Engineer: The target is a bacterial mobilisation domain-containing protein from Helicobacter.

Target sequence: MRLKNPQPYRKSKLKNGGRRMVFVLEAKSAQTLKRLSSENKTSMTKLLEAMILEHEKPSDSQNKWLKKSIALMQEHKNLYMGLNATFSNLNQIARHLNMNAFAGDGIHEALLIEIQTQVQNCTKQIGFLRILVLKNMALLGNKMPRRRS

Starting binder: MSRRERRIADLAGDLGGLYQEYQRLIEDFDRARSGRDRRRAAEAEWPVLERMDRTLRRLSRALR

Predicted starting complex, target first:
């Protein structure tokens, strides 16, 4: 078998430190890439490079959206991490109650006060997280009811 | 174990399960690469947080 018009492979040493990479694309994606390459009269490689660079440098609105989303995610994480100790304590209490079926009264007054404190802290933190979820949903799309005016 | 103690333990266990579900949703939100996927993850958080709030109120009543 011989090729009548083989691709030039002289550029195996890539300019500017480029890298040879191999991908397997889903059939729809491969077909779309080939079609767009034809329509734009450019190589599939050049088209992929352009798409990567466009994604890396988002528009002003996408950049604003991305920055706000990151800030809200960090706020979520901070509140979520504050809940770890509370839920760990509640789980430990639940295990203690289940294990201590035959040991007298079961719940001491000091333990009840501790549980009440953890429940109050959790309720407050859950309230803040619900507000953050509403802010995230409004930022990311219009799935929430519109404001009244 | 008393009825009250069993109720408190059950509600605390329910909160633990909801918290684990919430942890998975935060990981999905953090891992999302598109606005659509982030929105989907955020939308899933709301009913979980509502159930946690409801369960906390029931636990508060059981503690009185």
């Amino acid at each position: 078998m011989r090729l009548k018009n083989p691709q030039p492979y002289r550029k195996s040493k890539l300019k500017n430190g480029g890298r040879r990479m191999v991908f397997v694309l889903e059939a729809k994606s491969a077909q779309t890439l080939k079609r767009l390459s034809s329509e734009n009269k450019t190589s599939m490689t050049k088209l992929l490079e352009a798409m990567i660079l466009e994604h890396e440098k988002p528009s002003d609105s996408q950049n604003k959206w991305l920055k706000k989303s990151i800030a809200l995610m960090q706020e979520h994480k901070n509140l979520y991490m504050g809940l770890n100790a509370t839920f760990s304590n509640l789980n430990q209490i639940a295990r203690h109650l289940n294990m201590n079926a035959f040991a007298g009264d079961g719940i001491h007054e000091a333990l009840l006060i501790e549980i009440q404190t953890q429940v109050q802290n959790c309720t407050k933190q859950i309230g803040f997280l619900r507000i953050l979820v509403l802010k995230n949903m409004a930022l990311l799309g219009n799935k929430m009811p519109r404001r009244r005016s | 174990m008393s009825r009250r103690e069993r109720r408190i333990a059950d509600l605390a266990g329910d909160l633990g399960g909801l918290y684990q579900e919430y942890q998975r949703l935060i990981e999905d939100f953090d891992r999302a690469r598109s606005g659509r996927d982030r929105r989907r993850a955020a939308e899933a958080e709301w009913p979980v947080l509502e159930r946690m709030d409801r369960t906390l109120r029931r636990l508060s009543r059981a503690l009185r």

All structures and binding effects here are computed predictions, not laboratory measurements.

The first variant is R33E, at a binder loop residue with no steady target contact. I'm tempted to drop it from the panel. Would that mean missing a better binder?

Analyst: No, it's predicted to bind about the same. Glutamate finds no steady partner either, which probably explains why reversing the charge matters so little. The starting binder remains the template.

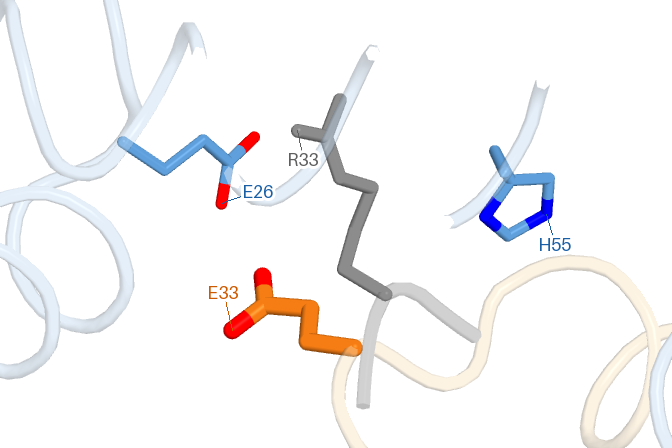
R33E near target E26 and H55, with the old side chain gray, the new one orange and target residues blue. Dashes in these pictures mark polar contacts in a single prediction; some don't hold up in repeat predictions, and the text doesn't count them.

Engineer: In the binder's second helix, R39 rests against target L140 and S60 grazes target V119. Is R39M with S60P neutral for binding?

Analyst: No, it's predicted to be highly detrimental. The binder can no longer be placed with confidence. Proline lacks the backbone NH that a helix needs, making S60P a suspect, but this variant can't separate the changes.

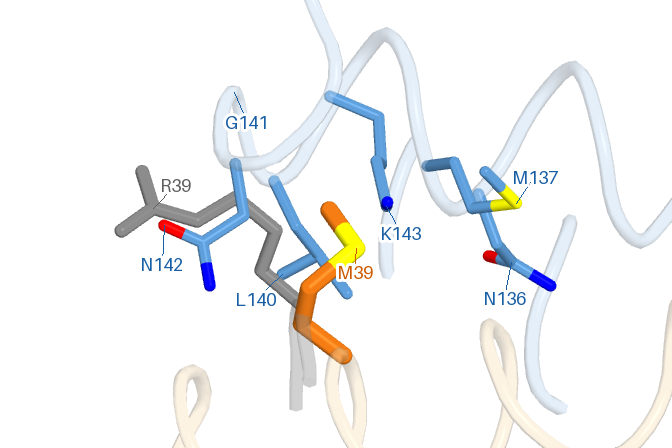
R39M with target M137, L140 and N142.

Engineer: Back at the binder's uncontacted loop arginine, which way does R33M shift affinity?

Analyst: Neither way; predicted affinity is essentially unchanged. Methionine makes no lasting contact, so this position seems to lie outside the interface.

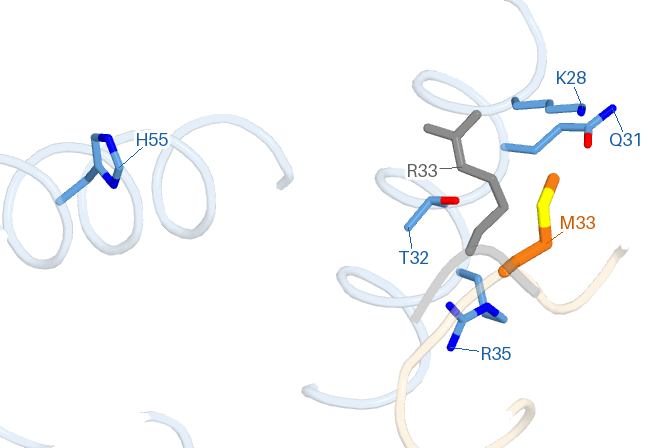
R33M with target K28, Q31, T32, R35 and H55.

Engineer: E5, in the binder's first helix, touches target G106 and I107 and hydrogen-bonds to the I107 backbone. Would dropping E5I cost us a better binder?

Analyst: No, it's expected to bind about equally well. Isoleucine lies against target H108 and L112 instead, perhaps trading the hydrogen bond for nonpolar contact of similar worth.

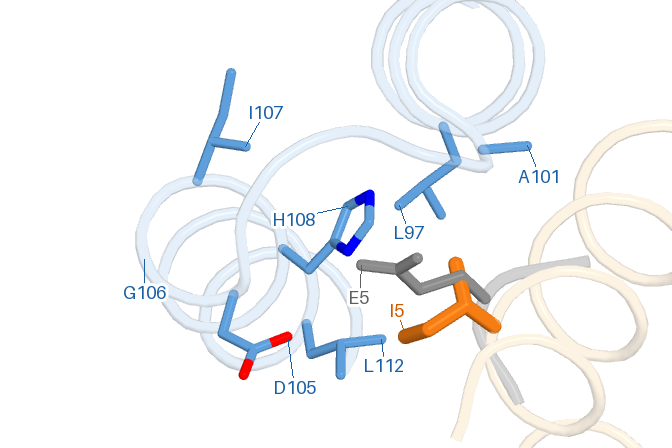
E5I with target G106, I107, H108 and L112.

Engineer: One turn along, binder I8 leans on target L97. Is I8V neutral?

Analyst: No, it's predicted to be beneficial, and it becomes the template. Valine meets target L112 and I115, while binder E5 leaves G106 and I107 to touch L112 and hydrogen-bond with H108. The smaller side chain may let this end of the helix settle against that hydrophobic patch.

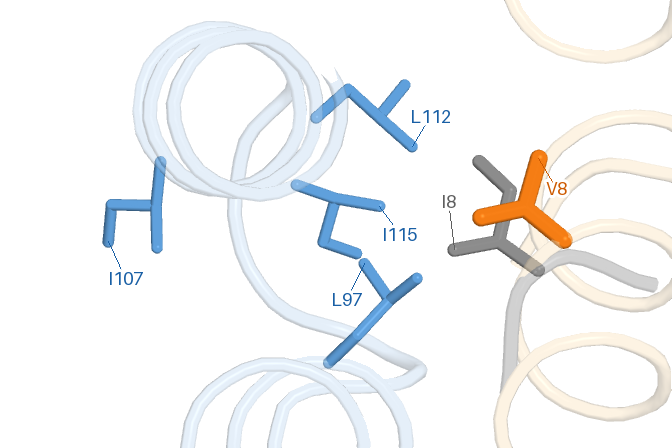
I8V with target L97, I107, L112 and I115.

Engineer: Binder R39 now touches target L140 and N142, with a hydrogen bond to N142. Predict the direction for R39M alone.

Analyst: Downward; affinity likely drops. Methionine lies against target M137 and L140 but loses N142, and binder E5 and V8 slip off target L112. Either loss might contribute. The decline is milder than with S60P included, which points to additional harm from the proline.

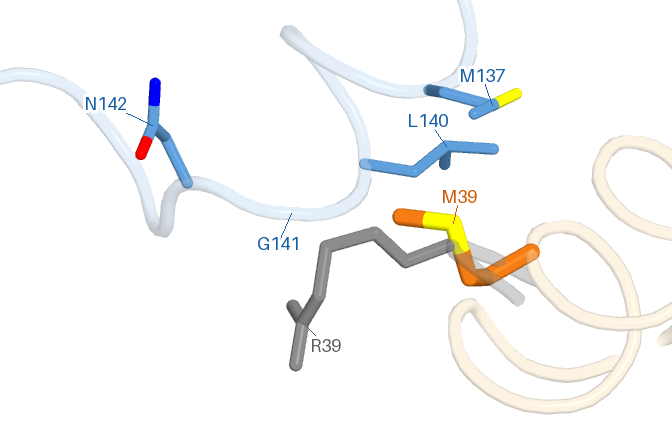
R39M with target M137, L140 and N142.

Engineer: G16, in the binder's first helix, only brushes target F87 and N91. If I drop G16N, do I miss a better binder?

Analyst: No, drop it; predicted binding declines. Asparagine reaches target N91 without a hydrogen bond, and binder E5 loses target L112. These contacts offer no clear explanation.

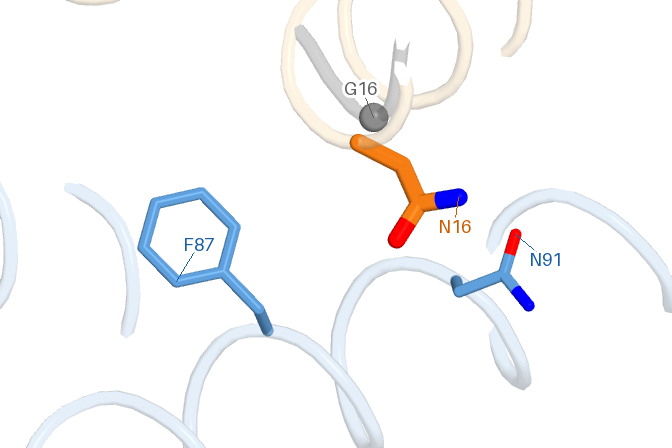
G16N with target F87 and N91.

Engineer: Binder Y19 touches target Y80, L83, N84 and F87, hydrogen-bonding to N84. Binder A42, in the second helix, skims target V133 and M137. Is Y19W with A42L neutral?

Analyst: No, the pair is predicted to help, and both join the template. Tryptophan keeps tyrosine's partners and the hydrogen bond, while leucine sits against target N136 and M137. Both larger side chains plausibly cover more nonpolar surface, though neither can be credited separately.

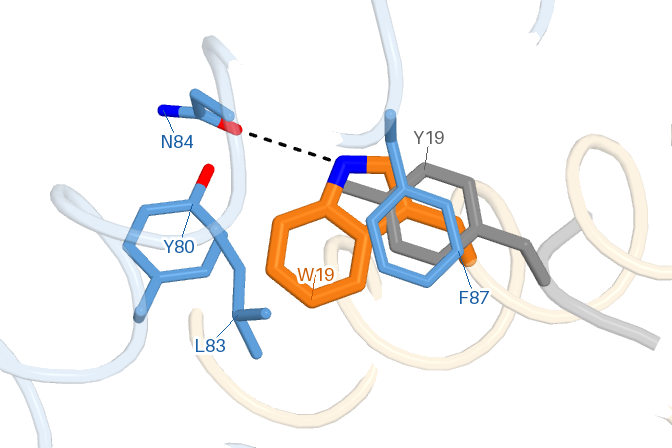
Y19W with target Y80, L83, N84 and F87.

Engineer: Binder A12 makes only glancing contact with target L90, N91 and A94. Which way does A12Y move affinity?

Analyst: Neither way, by prediction. Tyrosine lies against L90 and A94 and hydrogen-bonds to N91 and the backbone of L90 and N91. However, binder M1 loses target L97 and binder V8 loses target I115, so gains and losses may cancel. The template keeps alanine.

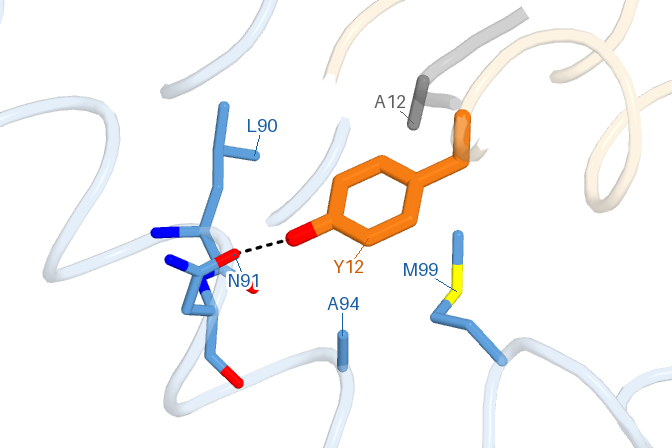
A12Y with target L90, N91 and A94.

Engineer: L49, in the binder's second helix, nestles among target I126, L129, R130 and V133. Would leaving out L49K forfeit a better binder?

Analyst: No, predicted binding falls sharply. Lysine keeps only L129 and R130, and binder M52 and L56 lose target I126, with M52 also losing F87. A positive charge probably suits neither this hydrophobic surface nor the neighboring arginine.

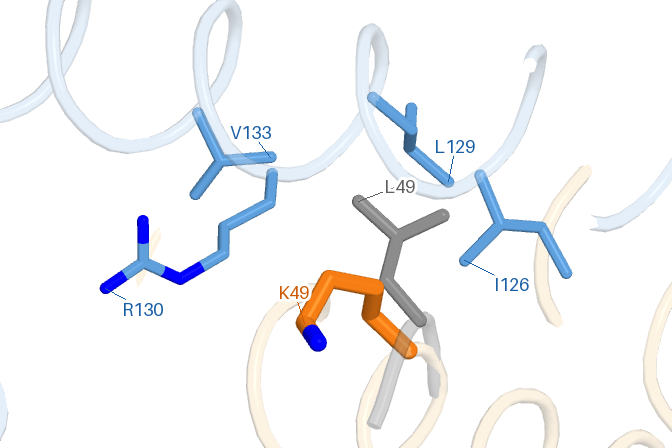
L49K with target I126, L129, R130 and V133.

Engineer: I26, in the binder's first helix, rests on target H76 and Y80. Is I26V a neutral change?

Analyst: No, it's predicted to improve binding, and it enters the template. Valine keeps both partners, binder W19 gains target L129, and binder V8 regains target L112, although binder L49 loses target I126. Removing a methyl group may let the helix seat more snugly.

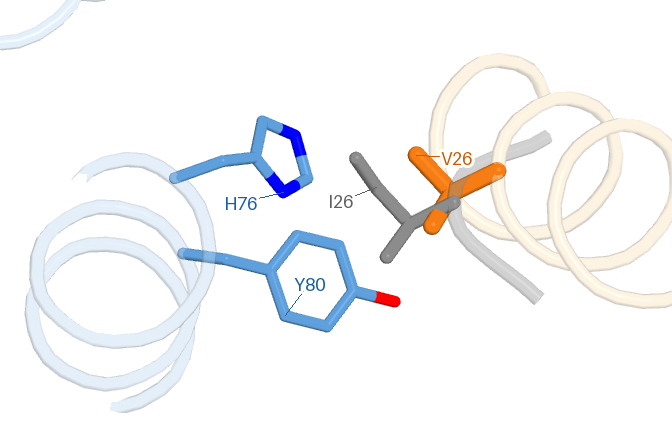
I26V with target H76 and Y80.

Engineer: Binder A9 just grazes target N98. Predict the direction for A9L.

Analyst: Downward; affinity is expected to drop. Leucine reaches target L97 and N98, but binder M1 loses L97, and binder W19 and F29 lose target L129 and L140, respectively. The added bulk may nudge the first helix out of position.

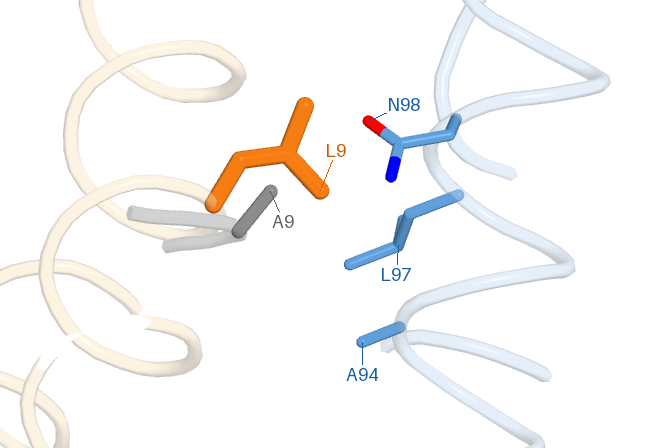
A9L with target A94, L97 and N98.

Engineer: Binder W19 spans target Y80, L83, N84, F87 and L129, hydrogen-bonding to N84. Binder L49 touches target L129, R130 and V133. I'm tempted to drop W19I with L49K. Would I miss a better binder?

Analyst: No, predicted binding is far weaker, and the binder shifts position. Isoleucine touches target L83, T86 and F87 without the hydrogen bond. Lysine meets target I126, L129 and R130, bringing like charges together. L49K was already very damaging alone on the previous template, so W19I's share is uncertain.

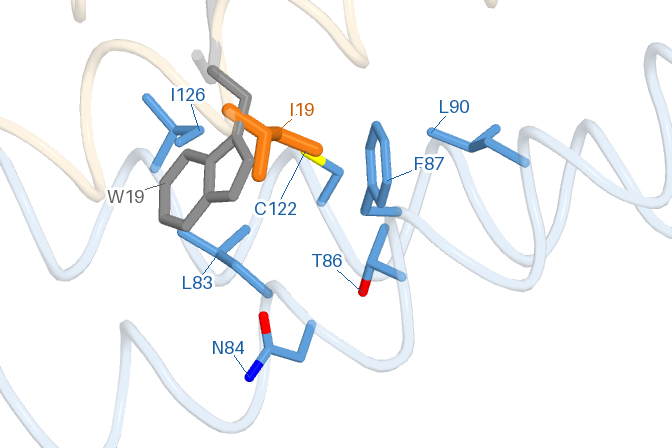
W19I with target L83, N84, T86 and F87.

Engineer: On this template, binder G16 lightly brushes target N91. Is G16N neutral here?

Analyst: Yes, it's predicted to be neutral. Asparagine again touches N91, while binder W19 loses target L129. The contacts don't explain why the earlier decline disappears, but it helps on neither template, so glycine stays.

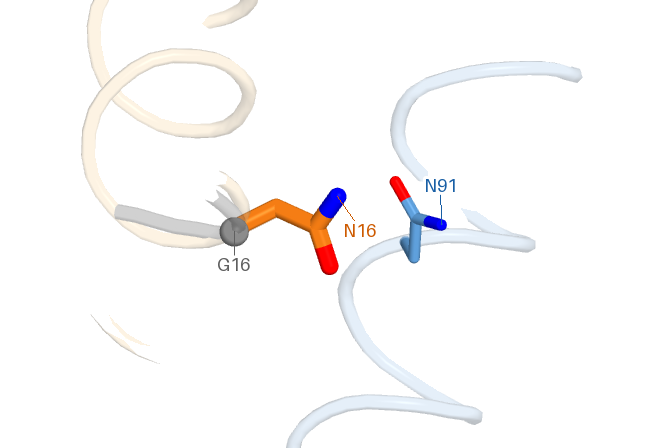
G16N with target N91.

Engineer: Return to binder W19, with its broad contact around target Y80 and F87 and its hydrogen bond to N84. Which way does W19K shift affinity?

Analyst: Steeply downward, in the prediction. Lysine retains only F87, and binder Q23 also loses its hydrogen bond to target N84. A slender, charged chain probably can't replace a broad ring on this largely nonpolar surface.

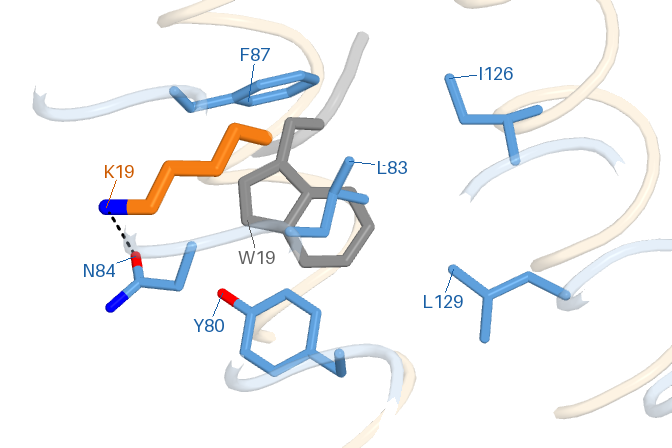
W19K with target Y80, L83, N84, F87 and L129.

Engineer: Now pair that change at the same tryptophan with one at binder F29, which touches target L140. Would dropping W19K with F29Y mean missing a better binder?

Analyst: No, predicted binding declines, though less than with W19K alone. Lysine touches target F87 and hydrogen-bonds to N84. Tyrosine meets target M73 and H76 and hydrogen-bonds to N136. F29Y seems to soften the loss, but its effect with tryptophan still in place is unknown.

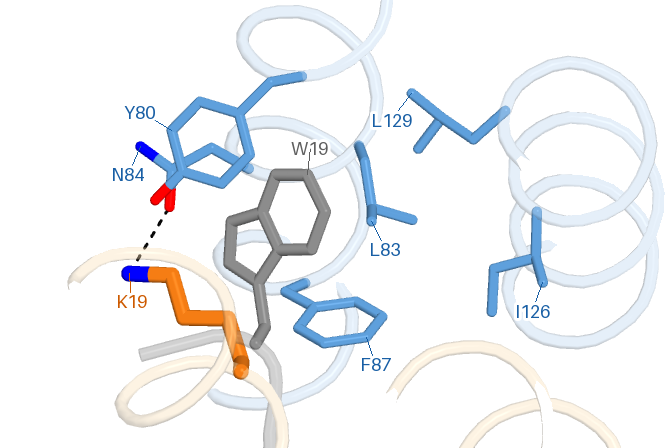
W19K with target Y80, L83, N84, F87 and L129.

Engineer: Binder R39 still touches target L140 and N142, with a backbone hydrogen bond to N142. Is R39M neutral on this template?

Analyst: Yes, the prediction is neutral. Methionine again trades N142 for target M137, and this time binder L42 and E43 gain target V133 and M137, respectively, though other contacts loosen. Since N142 is lost on both templates, that alone can't explain the earlier decline. The effect seems to depend on the surroundings, and arginine stays.

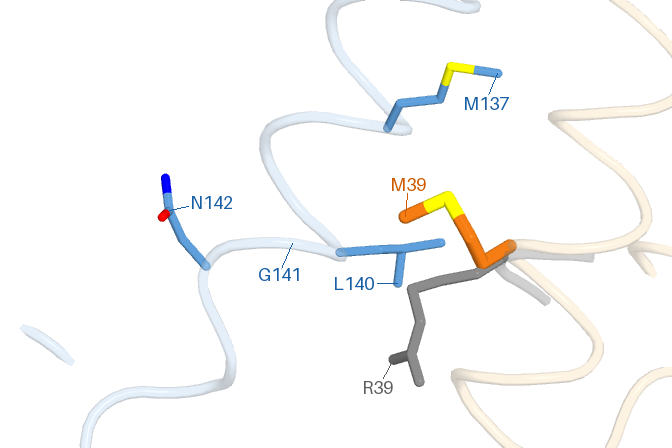
R39M with target M137, L140 and N142.

Engineer: Near the end of the binder's second helix, L59 lies against target V119. Predict the direction for L59Q.

Analyst: Neither; affinity is likely unchanged. Glutamine keeps the V119 contact, perhaps because its methylenes can supply it while the amide stays in water. The template keeps leucine.

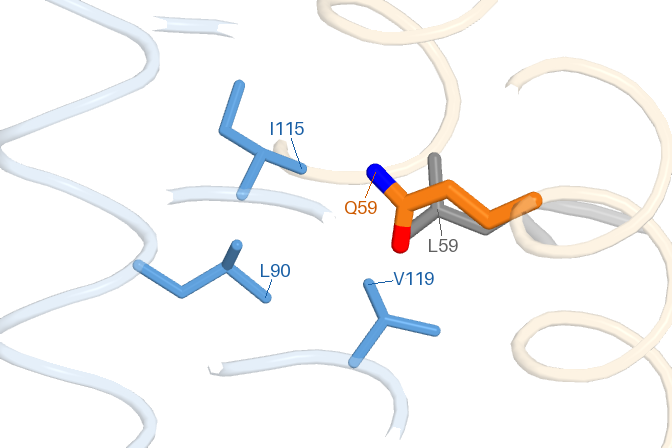
L59Q with target L90, I115 and V119.

Engineer: Binder E50 forms a salt bridge with target R130. If I drop E50Y, do I miss a better binder?

Analyst: No, drop it; predicted binding weakens. Tyrosine only grazes R130, and binder W46 loses target M137. Losing the charge pairing is the likely cost.

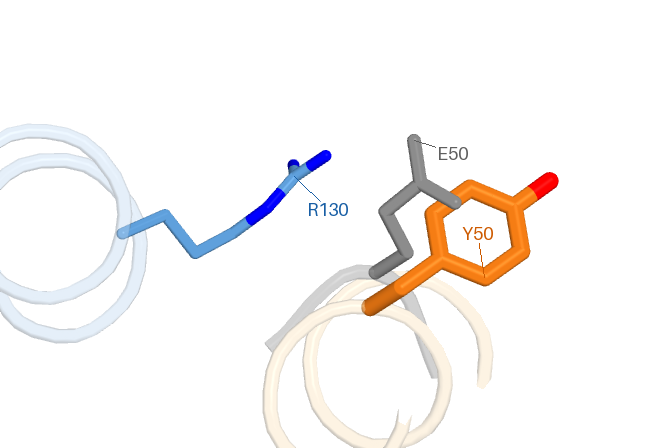
E50Y with target R130.

Engineer: Which design comes out best overall?

Analyst: The template carrying I8V, Y19W, I26V and A42L. Its interface is modelled with confidence, and it's predicted to bind far better than the starting design.

Final binder: MSRRERRVADLAGDLGGLWQEYQRLVEDFDRARSGRDRRRALEAEWPVLERMDRTLRRLSRALR

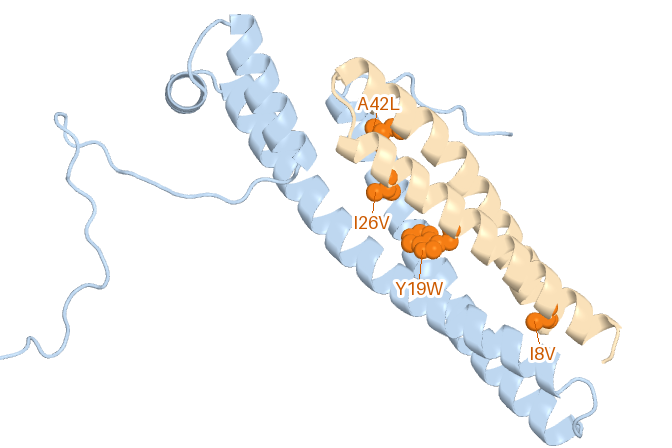
The final complex, with the target pale blue, the binder pale orange and side chains that differ from the start as orange spheres.

Engineer: What does this target want from a binder?

Analyst: The predictions favor a pair of helices covering its long hydrophobic face. Binder position 19 suits a large aromatic that spans target Y80, L83 and F87 and hydrogen-bonds to N84. Tryptophan does that, though its gain came together with leucine at 42, against target N136 and M137. Binder position 49 suits a nonpolar side chain such as leucine beside target L129 and V133. Binder W46, M52, L56 and L63 extend that surface in the model, but their individual worth is untested.

Target R130 favors acidic partners, supplied by binder E50 and D53. At binder positions 8 and 26, valine is preferred to isoleucine, facing target L112 and I115 at one end and H76 and Y80 at the other.

The predictions argue against lysine at binder positions 19 or 49, leucine's bulk at 9, giving up the acid at 50 and, probably, proline at 60. Methionine at 39 and asparagine at 16 are neutral at best, while positions 5, 12, 33 and 59 tolerate the changes tried. A new contact appears to help only if the rest of the interface stays well seated.